The target was a DUF4402 domain-containing protein from Sphingomonas, and its sequence was: MPRRFITSCPRTCVGAATVLCALLASTSASATAVAGAASVTIVAPVIAREEAPLAFGSIDSSSSGVVLTVNPDGTTRCSRAASCTGRASPAIFALTGTAGERVGVTVTDHATLSSAAGDSLQVALTLGSPQLDLIAGKARVAIGGEIIVPAGQAPGGYHGAFHVDVDYQ

The binder was a minibinder of 64 residues, and it started from this sequence: RRFELEKSDRHVLLGEISDDGKTYRAFLERDGKEILLWEGNSKAKFERYIKNMRAFFDEIVAAD

The two are predicted to dock like this:
């Protein structure tokens, strides 16, 4: 109720009580105020750094084809164990960002590996975890892959790249 | 243009020639997912790759 409420009380107890009750009822009918809340969180950019590449070691497919799987957890499976030698290991990316936040991770479905001679192989990529918590502002992303090498694949070093995208959730 | 090269209960080996006729691809369909195996623009390399993969197909199926 506006501030023009009457403060004088000439109308006896009934008038004064009516005015006072009207003022009390008018305080219940006064302008309504409601508090709104607003918030924002400002986050640090997520920075990703490669700590280890995706590696398949050495594969001998001269007499038979080979399937080699490198899991994001570091385990491997080779369809012909004697044909798979050297270090096979997942890619590892170190993430840095705002502590306590969660990030989403995506990776391309495949990578093309190429030799100097122009031969190629495809790798099917496997993401370890699509979502990670930044514990103390840090997390690690593991990326595995599967390579299927037919018998008689041209020898040589095969190399390629893939894309990893990281965003706050 | 896609064509079937080998098939089993859960696996299909597929070949593809792009609409412009310049790109060749091979795929493995496994568990409802399509895996790119090879891509290039040499018909001779593609035919050699497919020959080798057809010979390997039963072993790929058995490895699952």
């Amino acid at each position: 109720m506006p501030r023009r409420f009457i403060t004088s009380c000439p109308r006896t107890c009934v008038g004064a009580a009516t005015v006072l009750c009207a003022l009390l009822a008018s305080t219940s009918a006064s302008a309504t105020a409601v508090a709104g809340a607003a918030s924002v969180t400002i986050v640090a950019p997520v920075i990703a750094r490669e700590e280890a590449p995706l590696a398949f070691g050495s594969i001998d497919s001269s007499s038979s084809g080979v399937v080699l799987t490198v899991n994001p957890d570091g385990t491997t499976r080779c369809s012909r164990a004697a044909s798979c030698t050297g270090r096979a290991s997942p890619a590892i990316f170190a993430l840095t960002g705002t502590a306590g936040e969660r990030v989403g991770v995506t990776v391309t479905d495949h990578a093309t590996l190429s030799s100097a001679a122009g031969d190629s192989l495809q790798v099917a990529l496997t993401l370890g975890s699509p979502q990670l918590d930044l514990i103390a502002g840090k997390a690690r992303v593991a990326i595995g892959g599967e390579i299927i090498v037919p018998a008689g694949q041209a020898p040589g070093g095969y190399h390629g790249a893939f894309h990893v995208d990281v965003d706050y959730q | 243009r896609r064509f079937e090269l080998e098939k089993s209960d859960r696996h299909v080996l597929l070949g593809e020639i792009s609409d412009d006729g310049k790109t060749y691809r091979a795929f493995l369909e496994r568990d409802g997912k399509e895996i790119l195996l090879w891509e290039g623009n040499s018909k001779a390399k593609f035919e050699r790759y497919i020959k080798n993969m057809r010979a390997f197909f039963d072993e790929i199926v058995a490895a699952d």

The binder met the target along a band of strands and loops. In the target's strands the site took in V66, V67, L68, T69, R77, C78, H110, D119, S120, Q122, A124, E146, I148 and V149; in its loops, G65, S79, R80, P150 and A151. It was therefore a mixed surface, with greasy side chains such as V66 and I148 beside charged ones such as R80, D119 and E146.

Two parts of the binder faced it. From the binder's strands, R30 formed a salt bridge with the target's E146, L36 lay against H110 and Q122, and L37 lay against I148. From its long helix, K45 paired with D119, Y49, N52 and M53 met P150, F56 covered G65, V66, V67 and I148, I60 touched I148, E59 reached S64 and R80, and the backbone of A63 hydrogen-bonded to R77.

The structures and the effects were all computed, by comparing how a prediction model rated each modelled interface, and none was measured. Each round tested one or two mutations on the incumbent, the best design so far. A reader can pause after each proposal and guess.

The first round proposed F56E, on the binder's helix. F56 lay against the target's G65, V66, V67 and I148, a largely greasy patch. From what the model said, F56E likely diminished binding, by a plain margin, and the incumbent stayed. No pose came out firm enough to show what E56 touched. The likely reason is that a charged side chain suits a greasy patch poorly.

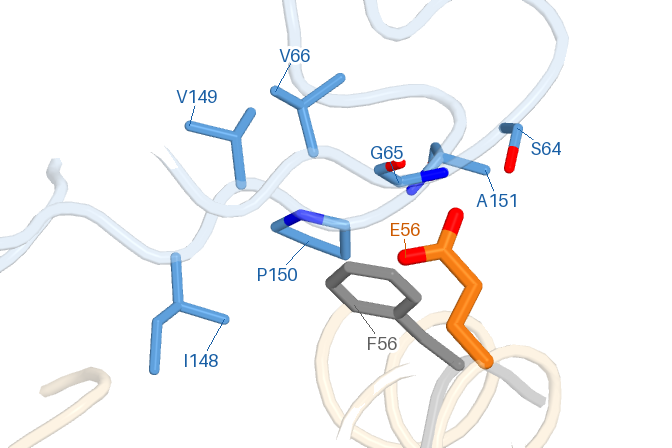
F56E on the binder, with the old side chain gray, the new one orange, and target residues including G65, V66 and I148 in blue. Throughout, dashed lines are the polar contacts of just the one model drawn; a bond that most other predictions lack is treated as absent in the text.

The next round paired L28V with R30N, both on the binder's third strand. L28 only grazed the target's I148, while R30 held a salt bridge with E146. Together, L28V and R30N in the binder were expected to lower affinity for the target, again plainly, so neither was kept. The new contacts could not be read with confidence. Asparagine has no charge to offer E146, which may have mattered, but the pair was never separated.

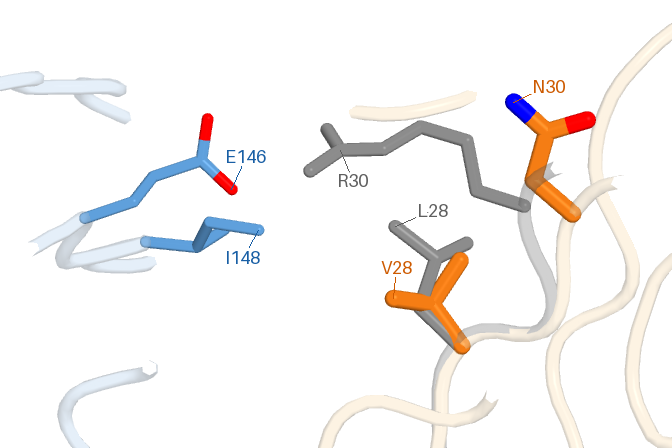
L28V and R30N on the binder, near the target's I148 and E146.

Then came L36F, on the binder's fourth strand, where L36 packed against the target's H110 and Q122. Against the incumbent, L36F likely won on binding, and by a wide margin, so the design carrying F36 became the new incumbent. F36 touched the same two residues, so the contact list alone does not explain the gain. A larger, aromatic side chain may simply have covered them better.

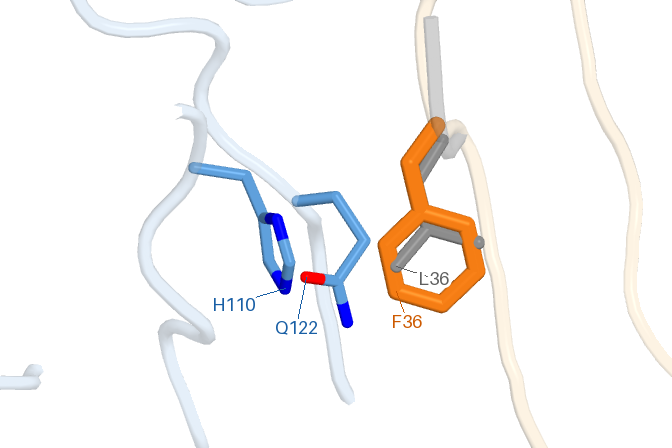
L36F on the binder, against the target's H110 and Q122.

The following round combined F36L, which put the original leucine back, with E59K on the helix. F36 lay on the target's H110 and Q122; E59 hydrogen-bonded to S64 and formed a salt bridge with R80. For F36L with E59K and binding to the target, the predicted direction was steeply downward, and the incumbent stood. The model settled on no clear contacts for either residue. K59 would have set a positive charge near the positive R80, a plausible source of harm, though the loss of F36 could have contributed too.

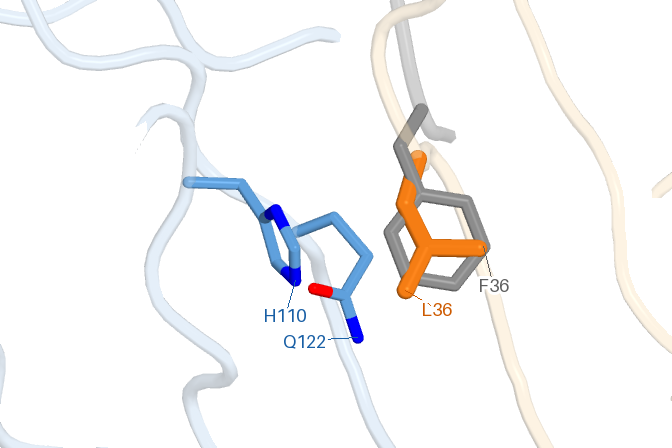
F36L on the binder, against the target's H110 and Q122.

Y49L came next, on the helix, where Y49 rested against the target's P150. From what the model said, Y49L likely diminished binding, and severely, so Y49 remained. The contacts of L49 stayed uncertain. Tyrosine's flat aromatic ring often pairs well with proline, and leucine has no ring to offer.

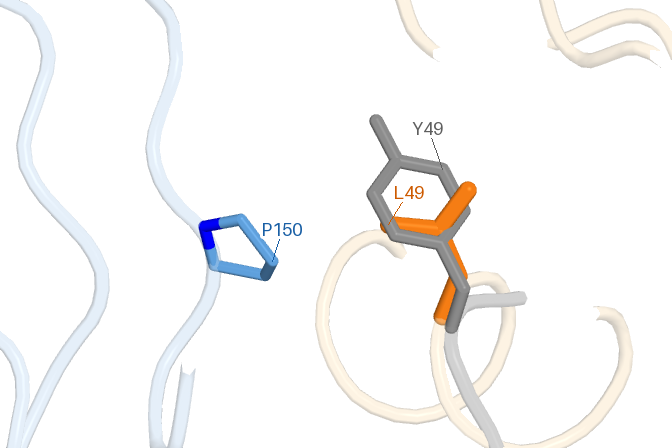
Y49L on the binder, beside the target's P150.

I35L tested the fourth strand again. I35 made only light contact with the target's A124 and E146. I35L in the binder was expected to lower affinity for the target by a large margin, and it was dropped. No reliable contacts could be assigned to L35. The two side chains are equally greasy and similar in size, so the contacts leave this result unexplained.

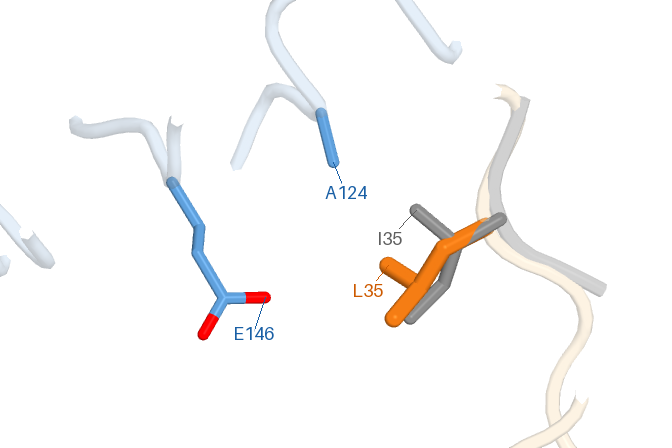
I35L on the binder, near the target's A124 and E146.

F36Y kept an aromatic ring at position 36 and added a hydroxyl group. F36 was packing on the target's H110 and Q122. Against the incumbent, F36Y likely lost on binding, and heavily, so F36 stayed. The pose was too unsure to place Y36. Since the ring was kept, the added polar group is the likeliest culprit.

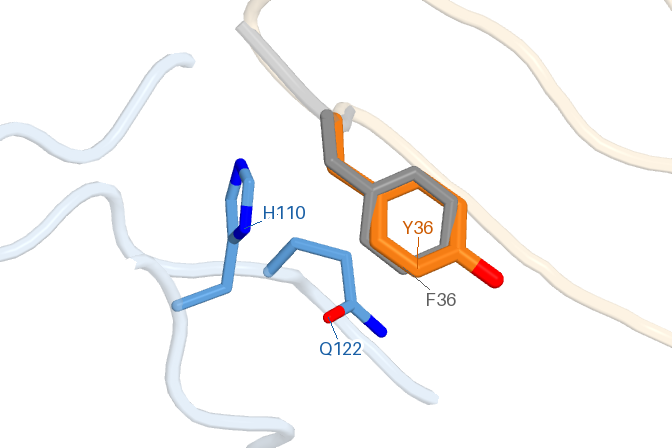
F36Y on the binder, against the target's H110 and Q122.

I35R returned to position 35, where isoleucine still made only light contact with the target's A124 and E146. For I35R and binding to the target, the predicted direction was level: about the same as before, so the incumbent was kept. R35 did gain contacts, lying against A124, E146 and I148, forming a salt bridge with E146, and hydrogen-bonding through its side chain to E146's backbone. K45 also paired with the target's D119. But R30 lost its own salt bridge with E146, and L37 left I148. The new contacts probably just offset the lost ones.

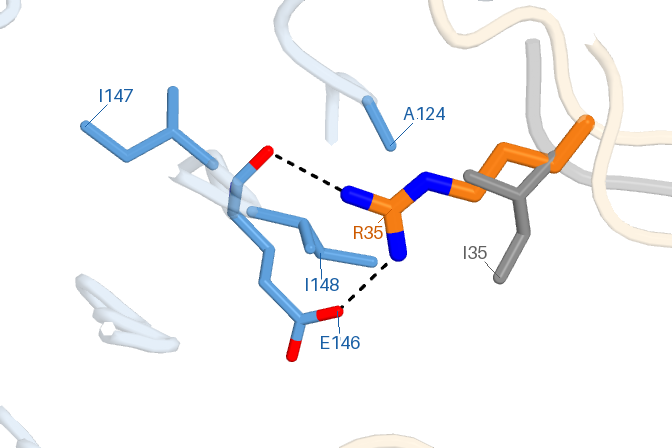
I35R on the binder, near the target's A124, E146 and I148.

F36I swapped the ring at position 36 for a branched, greasy side chain. F36 was covering the target's H110 and Q122. From what the model said, F36I likely diminished binding by a large margin, and F36 was retained. I36 still packed on H110 but no longer on Q122. The smaller side chain probably could not cover both.

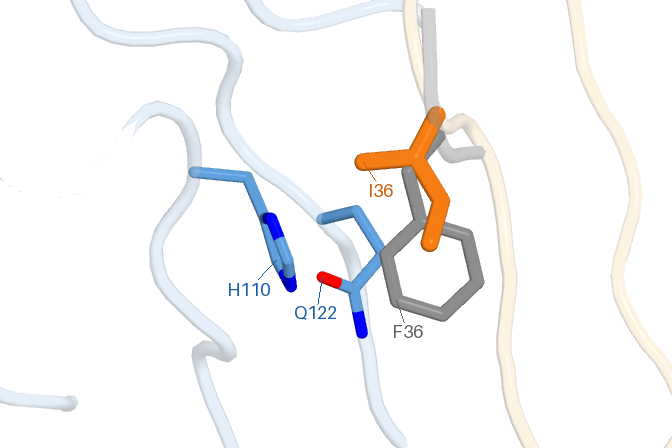
F36I on the binder, against the target's H110 and Q122.

E59T changed the helix residue that hydrogen-bonded to the target's S64 and formed a salt bridge with R80. E59T in the binder was expected to lower affinity for the target, and by a lot, so E59 stayed. The prediction gave no trustworthy contacts for T59. Threonine is shorter and uncharged, so it could not have replaced the salt bridge.

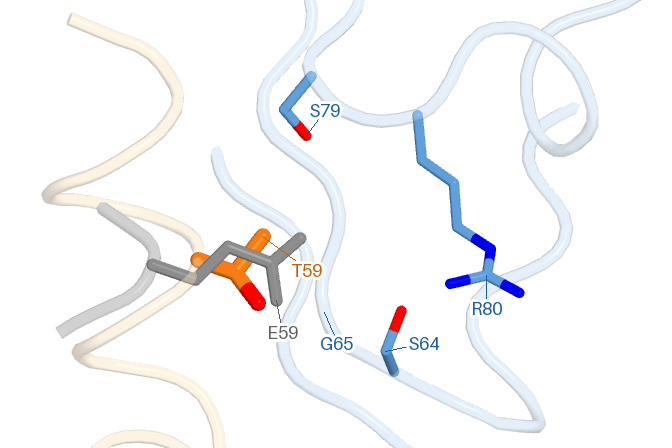
E59T on the binder, near the target's S64, S79 and R80.

One round joined L37Y on the fourth strand to D64E at the binder's C-terminal end. L37 packed on the target's I148, and D64 made only passing contact with R77. Against the incumbent, the pair L37Y and D64E likely lost on binding, by a wide margin, and neither was adopted. Their contacts could not be made out. D64E kept the negative charge, so the bulkier, more polar Y37 is the likelier problem, but the two were never tested apart.

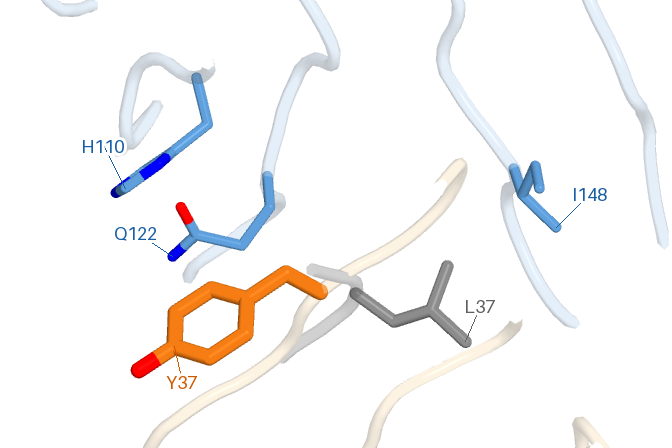
L37Y on the binder, near the target's I148, H110 and Q122.

Another pair set F36S beside N52V. F36 packed on the target's H110 and Q122, and the side chain of N52 hydrogen-bonded to the backbone of A151. For F36S with N52V and binding to the target, the predicted direction was strongly downward, and the incumbent was unchanged. The model offered no dependable view of S36 or V52. Serine is small and polar where the ring had been, and valine cannot form a side-chain hydrogen bond, so either could have done harm.

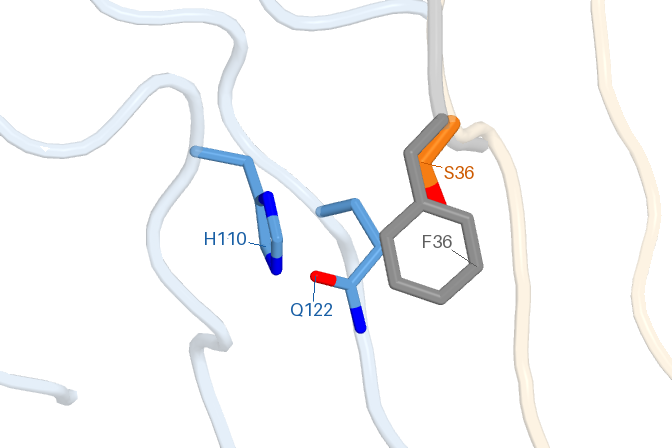
F36S on the binder, against the target's H110 and Q122.

N52G then tested position 52 alone, where asparagine's side chain held that hydrogen bond to A151's backbone. From what the model said, N52G likely diminished binding, again by a large margin, so N52 stayed. G52 did no more than brush P150 and A151. With no side chain, glycine could not keep the bond, and it may also have loosened the helix.

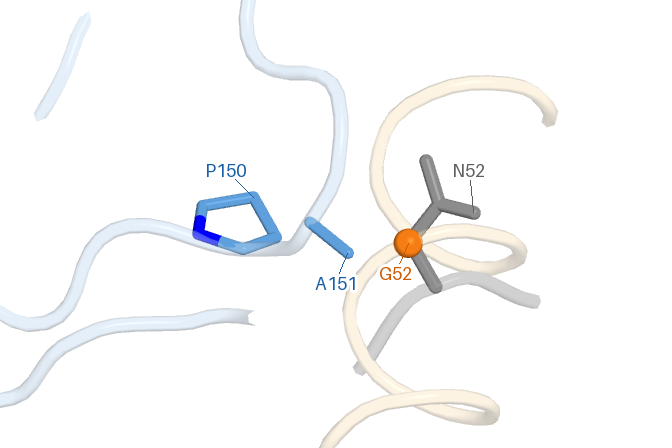
N52G on the binder, near the target's P150 and A151.

D31R moved to a binder loop, at a position with no steady contact with the target. D31R in the binder was expected to raise affinity for the target, by a plain margin, and the design carrying it became the incumbent. R31 made no steady contact either. The one listed change was elsewhere, where A63 now packed on the target's V67. The contacts do not explain how a charge swap in the loop led to the gain.

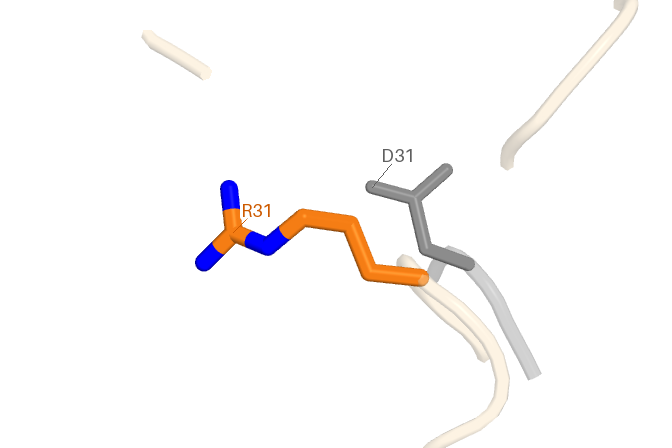
D31R on the binder, with no target residue close enough to be drawn.

R54K and A63Y were tried together on the helix. R54 had no steady contact with the target, while A63 packed on V67 and hydrogen-bonded through its backbone to R77. Against the incumbent, R54K with A63Y likely lost on binding, heavily, and both were left out. Neither new residue could be placed with confidence. Lysine keeps arginine's positive charge and tyrosine is far larger than alanine, but nothing here shows which change did the damage.

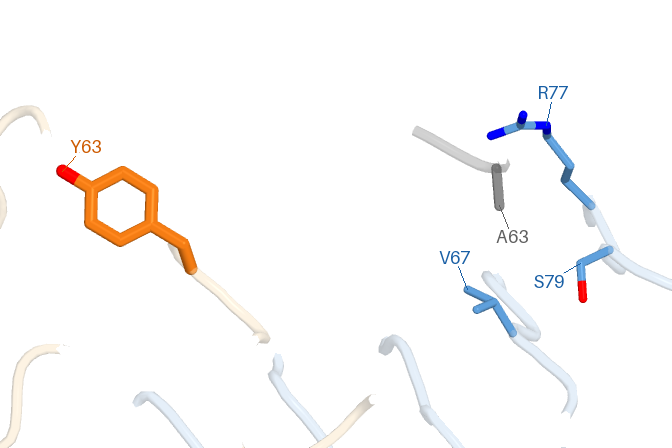
A63Y on the binder, near the target's V67, R77 and S79.

A63Y appeared again, now with F56M. F56 lay on the target's G65, V66, V67 and I148, and A63 on V67, with its backbone bonded to R77. For F56M with A63Y and binding to the target, the predicted direction was upward, by a plain margin, and both were carried forward. M56 packed on G65, V66, I148 and P150. Y63 packed on V67, R77 and S79, and its side chain hydrogen-bonded to T69 and to the backbones of T69 and R77, while its own backbone kept the bond to R77. L37's contact with I148 and E59's bond to S64 were lost. Tyrosine's size and polar group probably helped, but the pair shared the gain.

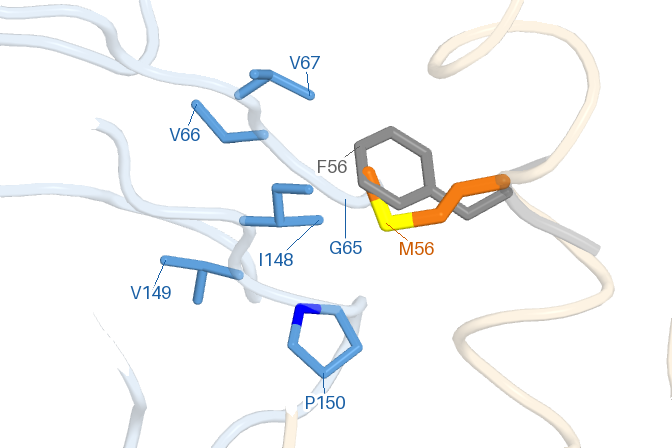
F56M on the binder, near the target's G65, V66, I148 and P150.

E59Q removed the charge at position 59. In this incumbent, E59 packed on and hydrogen-bonded to the target's S79 and formed a salt bridge with R80. From what the model said, E59Q likely had no real effect on binding, and the incumbent kept E59. Yet Q59 only skimmed S64, G65 and S79. The lost contacts would suggest a penalty, so they do not explain the tie.

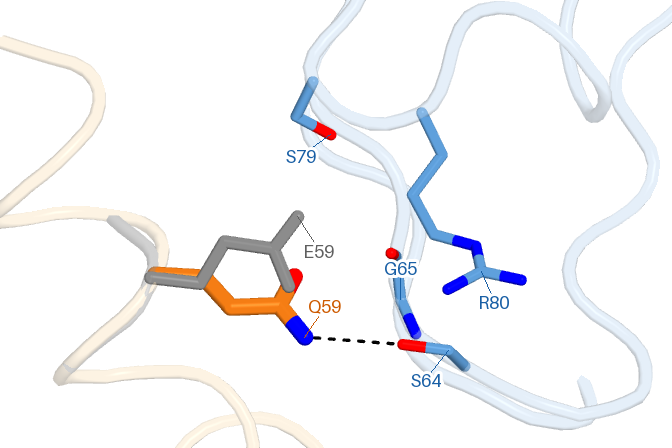
E59Q on the binder, near the target's S64, G65, S79 and R80.

L28P and N52A came as a pair. L28 lightly touched the target's I148, and N52 hydrogen-bonded through its side chain to A151's backbone. L28P with N52A in the binder was expected to lower affinity for the target, by a large margin, and neither was kept. No contacts could be read with assurance. Proline often disrupts a strand, and alanine cannot make N52's bond, so the blame cannot be divided.

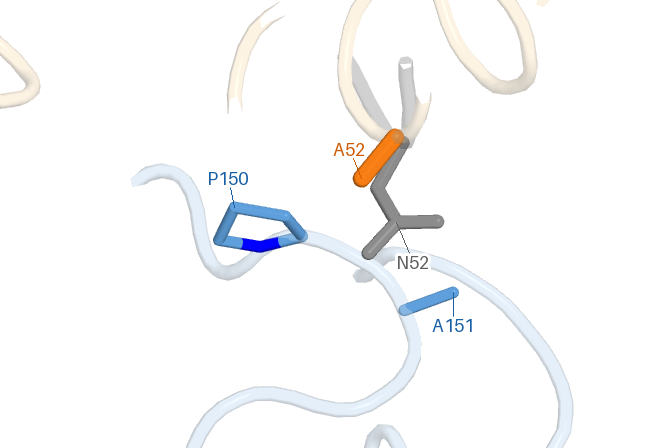
N52A on the binder, near the target's P150 and A151.

F36L was then tried by itself. F36 still packed on the target's H110 and Q122. Against the incumbent, F36L likely lost on binding, by a plain margin, so F36 held. L36 touched the same two residues, so the listed contacts do not separate them. Leucine's smaller surface and missing ring are the likely difference.

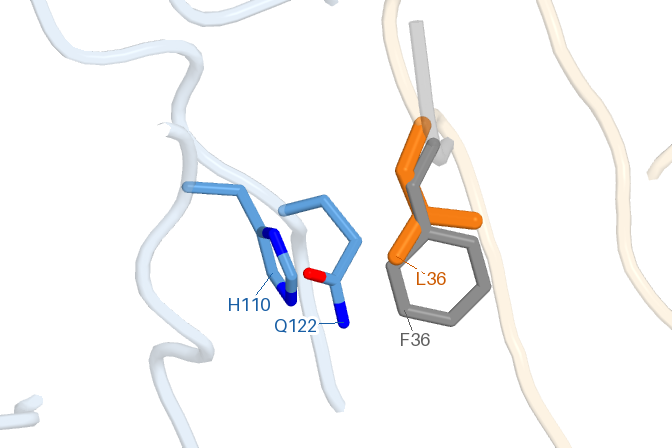
F36L on the binder, against the target's H110 and Q122.

The best design overall therefore carried L36F, D31R, F56M and A63Y, and it was predicted to bind far better than the start. Its sequence was: RRFELEKSDRHVLLGEISDDGKTYRAFLERRGKEIFLWEGNSKAKFERYIKNMRAMFDEIVAYD

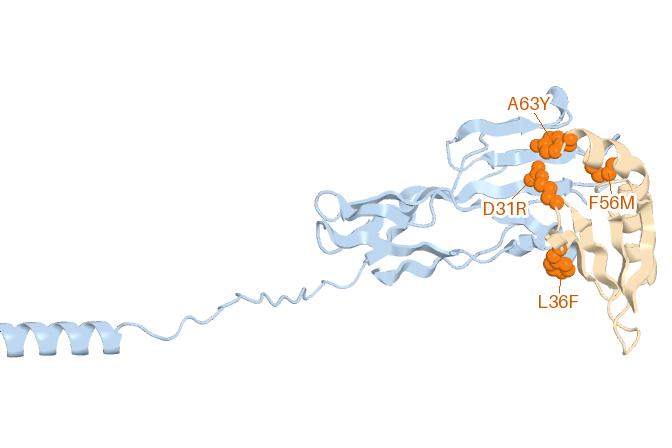
The whole final complex, with the target in pale blue, the binder in pale orange, and the side chains that differ from the start as orange spheres.

Taken together, the predictions favored a binder that met this target with a few well-matched side chains. Position 36, facing H110 and Q122, wanted phenylalanine: leucine, isoleucine and tyrosine each fell short alone, and serine failed in a pair. A greasy aromatic ring without an added polar group fits all of those results. Position 49, against P150, favored tyrosine over leucine, the only alternative tried. Position 52 needed a side chain able to hydrogen-bond to A151's backbone. Glycine failed there alone, and valine and alanine failed alongside other mutations.

Near G65, V66 and I148, position 56 favored an uncharged, greasy side chain. Glutamate did worse, while methionine did well, though only together with Y63. Tyrosine at position 63 could reach V67, T69, R77 and S79, but it succeeded beside M56 and failed beside K54, so its value may depend on its neighbors. At position 59, near R80, glutamate was the safe choice. Threonine failed in an earlier design, lysine failed in a pair, and glutamine tied once Y63 was present, so the charge was not always essential.

R30, paired with E146, was worth keeping, though its loss was tested only together with L28V. M53 and I60 supplied further greasy contact with I148 and were never varied. Position 35 tolerated arginine but not leucine, and arginine in the loop at position 31 helped for reasons the contacts do not show. The things to avoid were charge on the greasy patch, small or polar replacements for F36, and the loss of N52's hydrogen bond.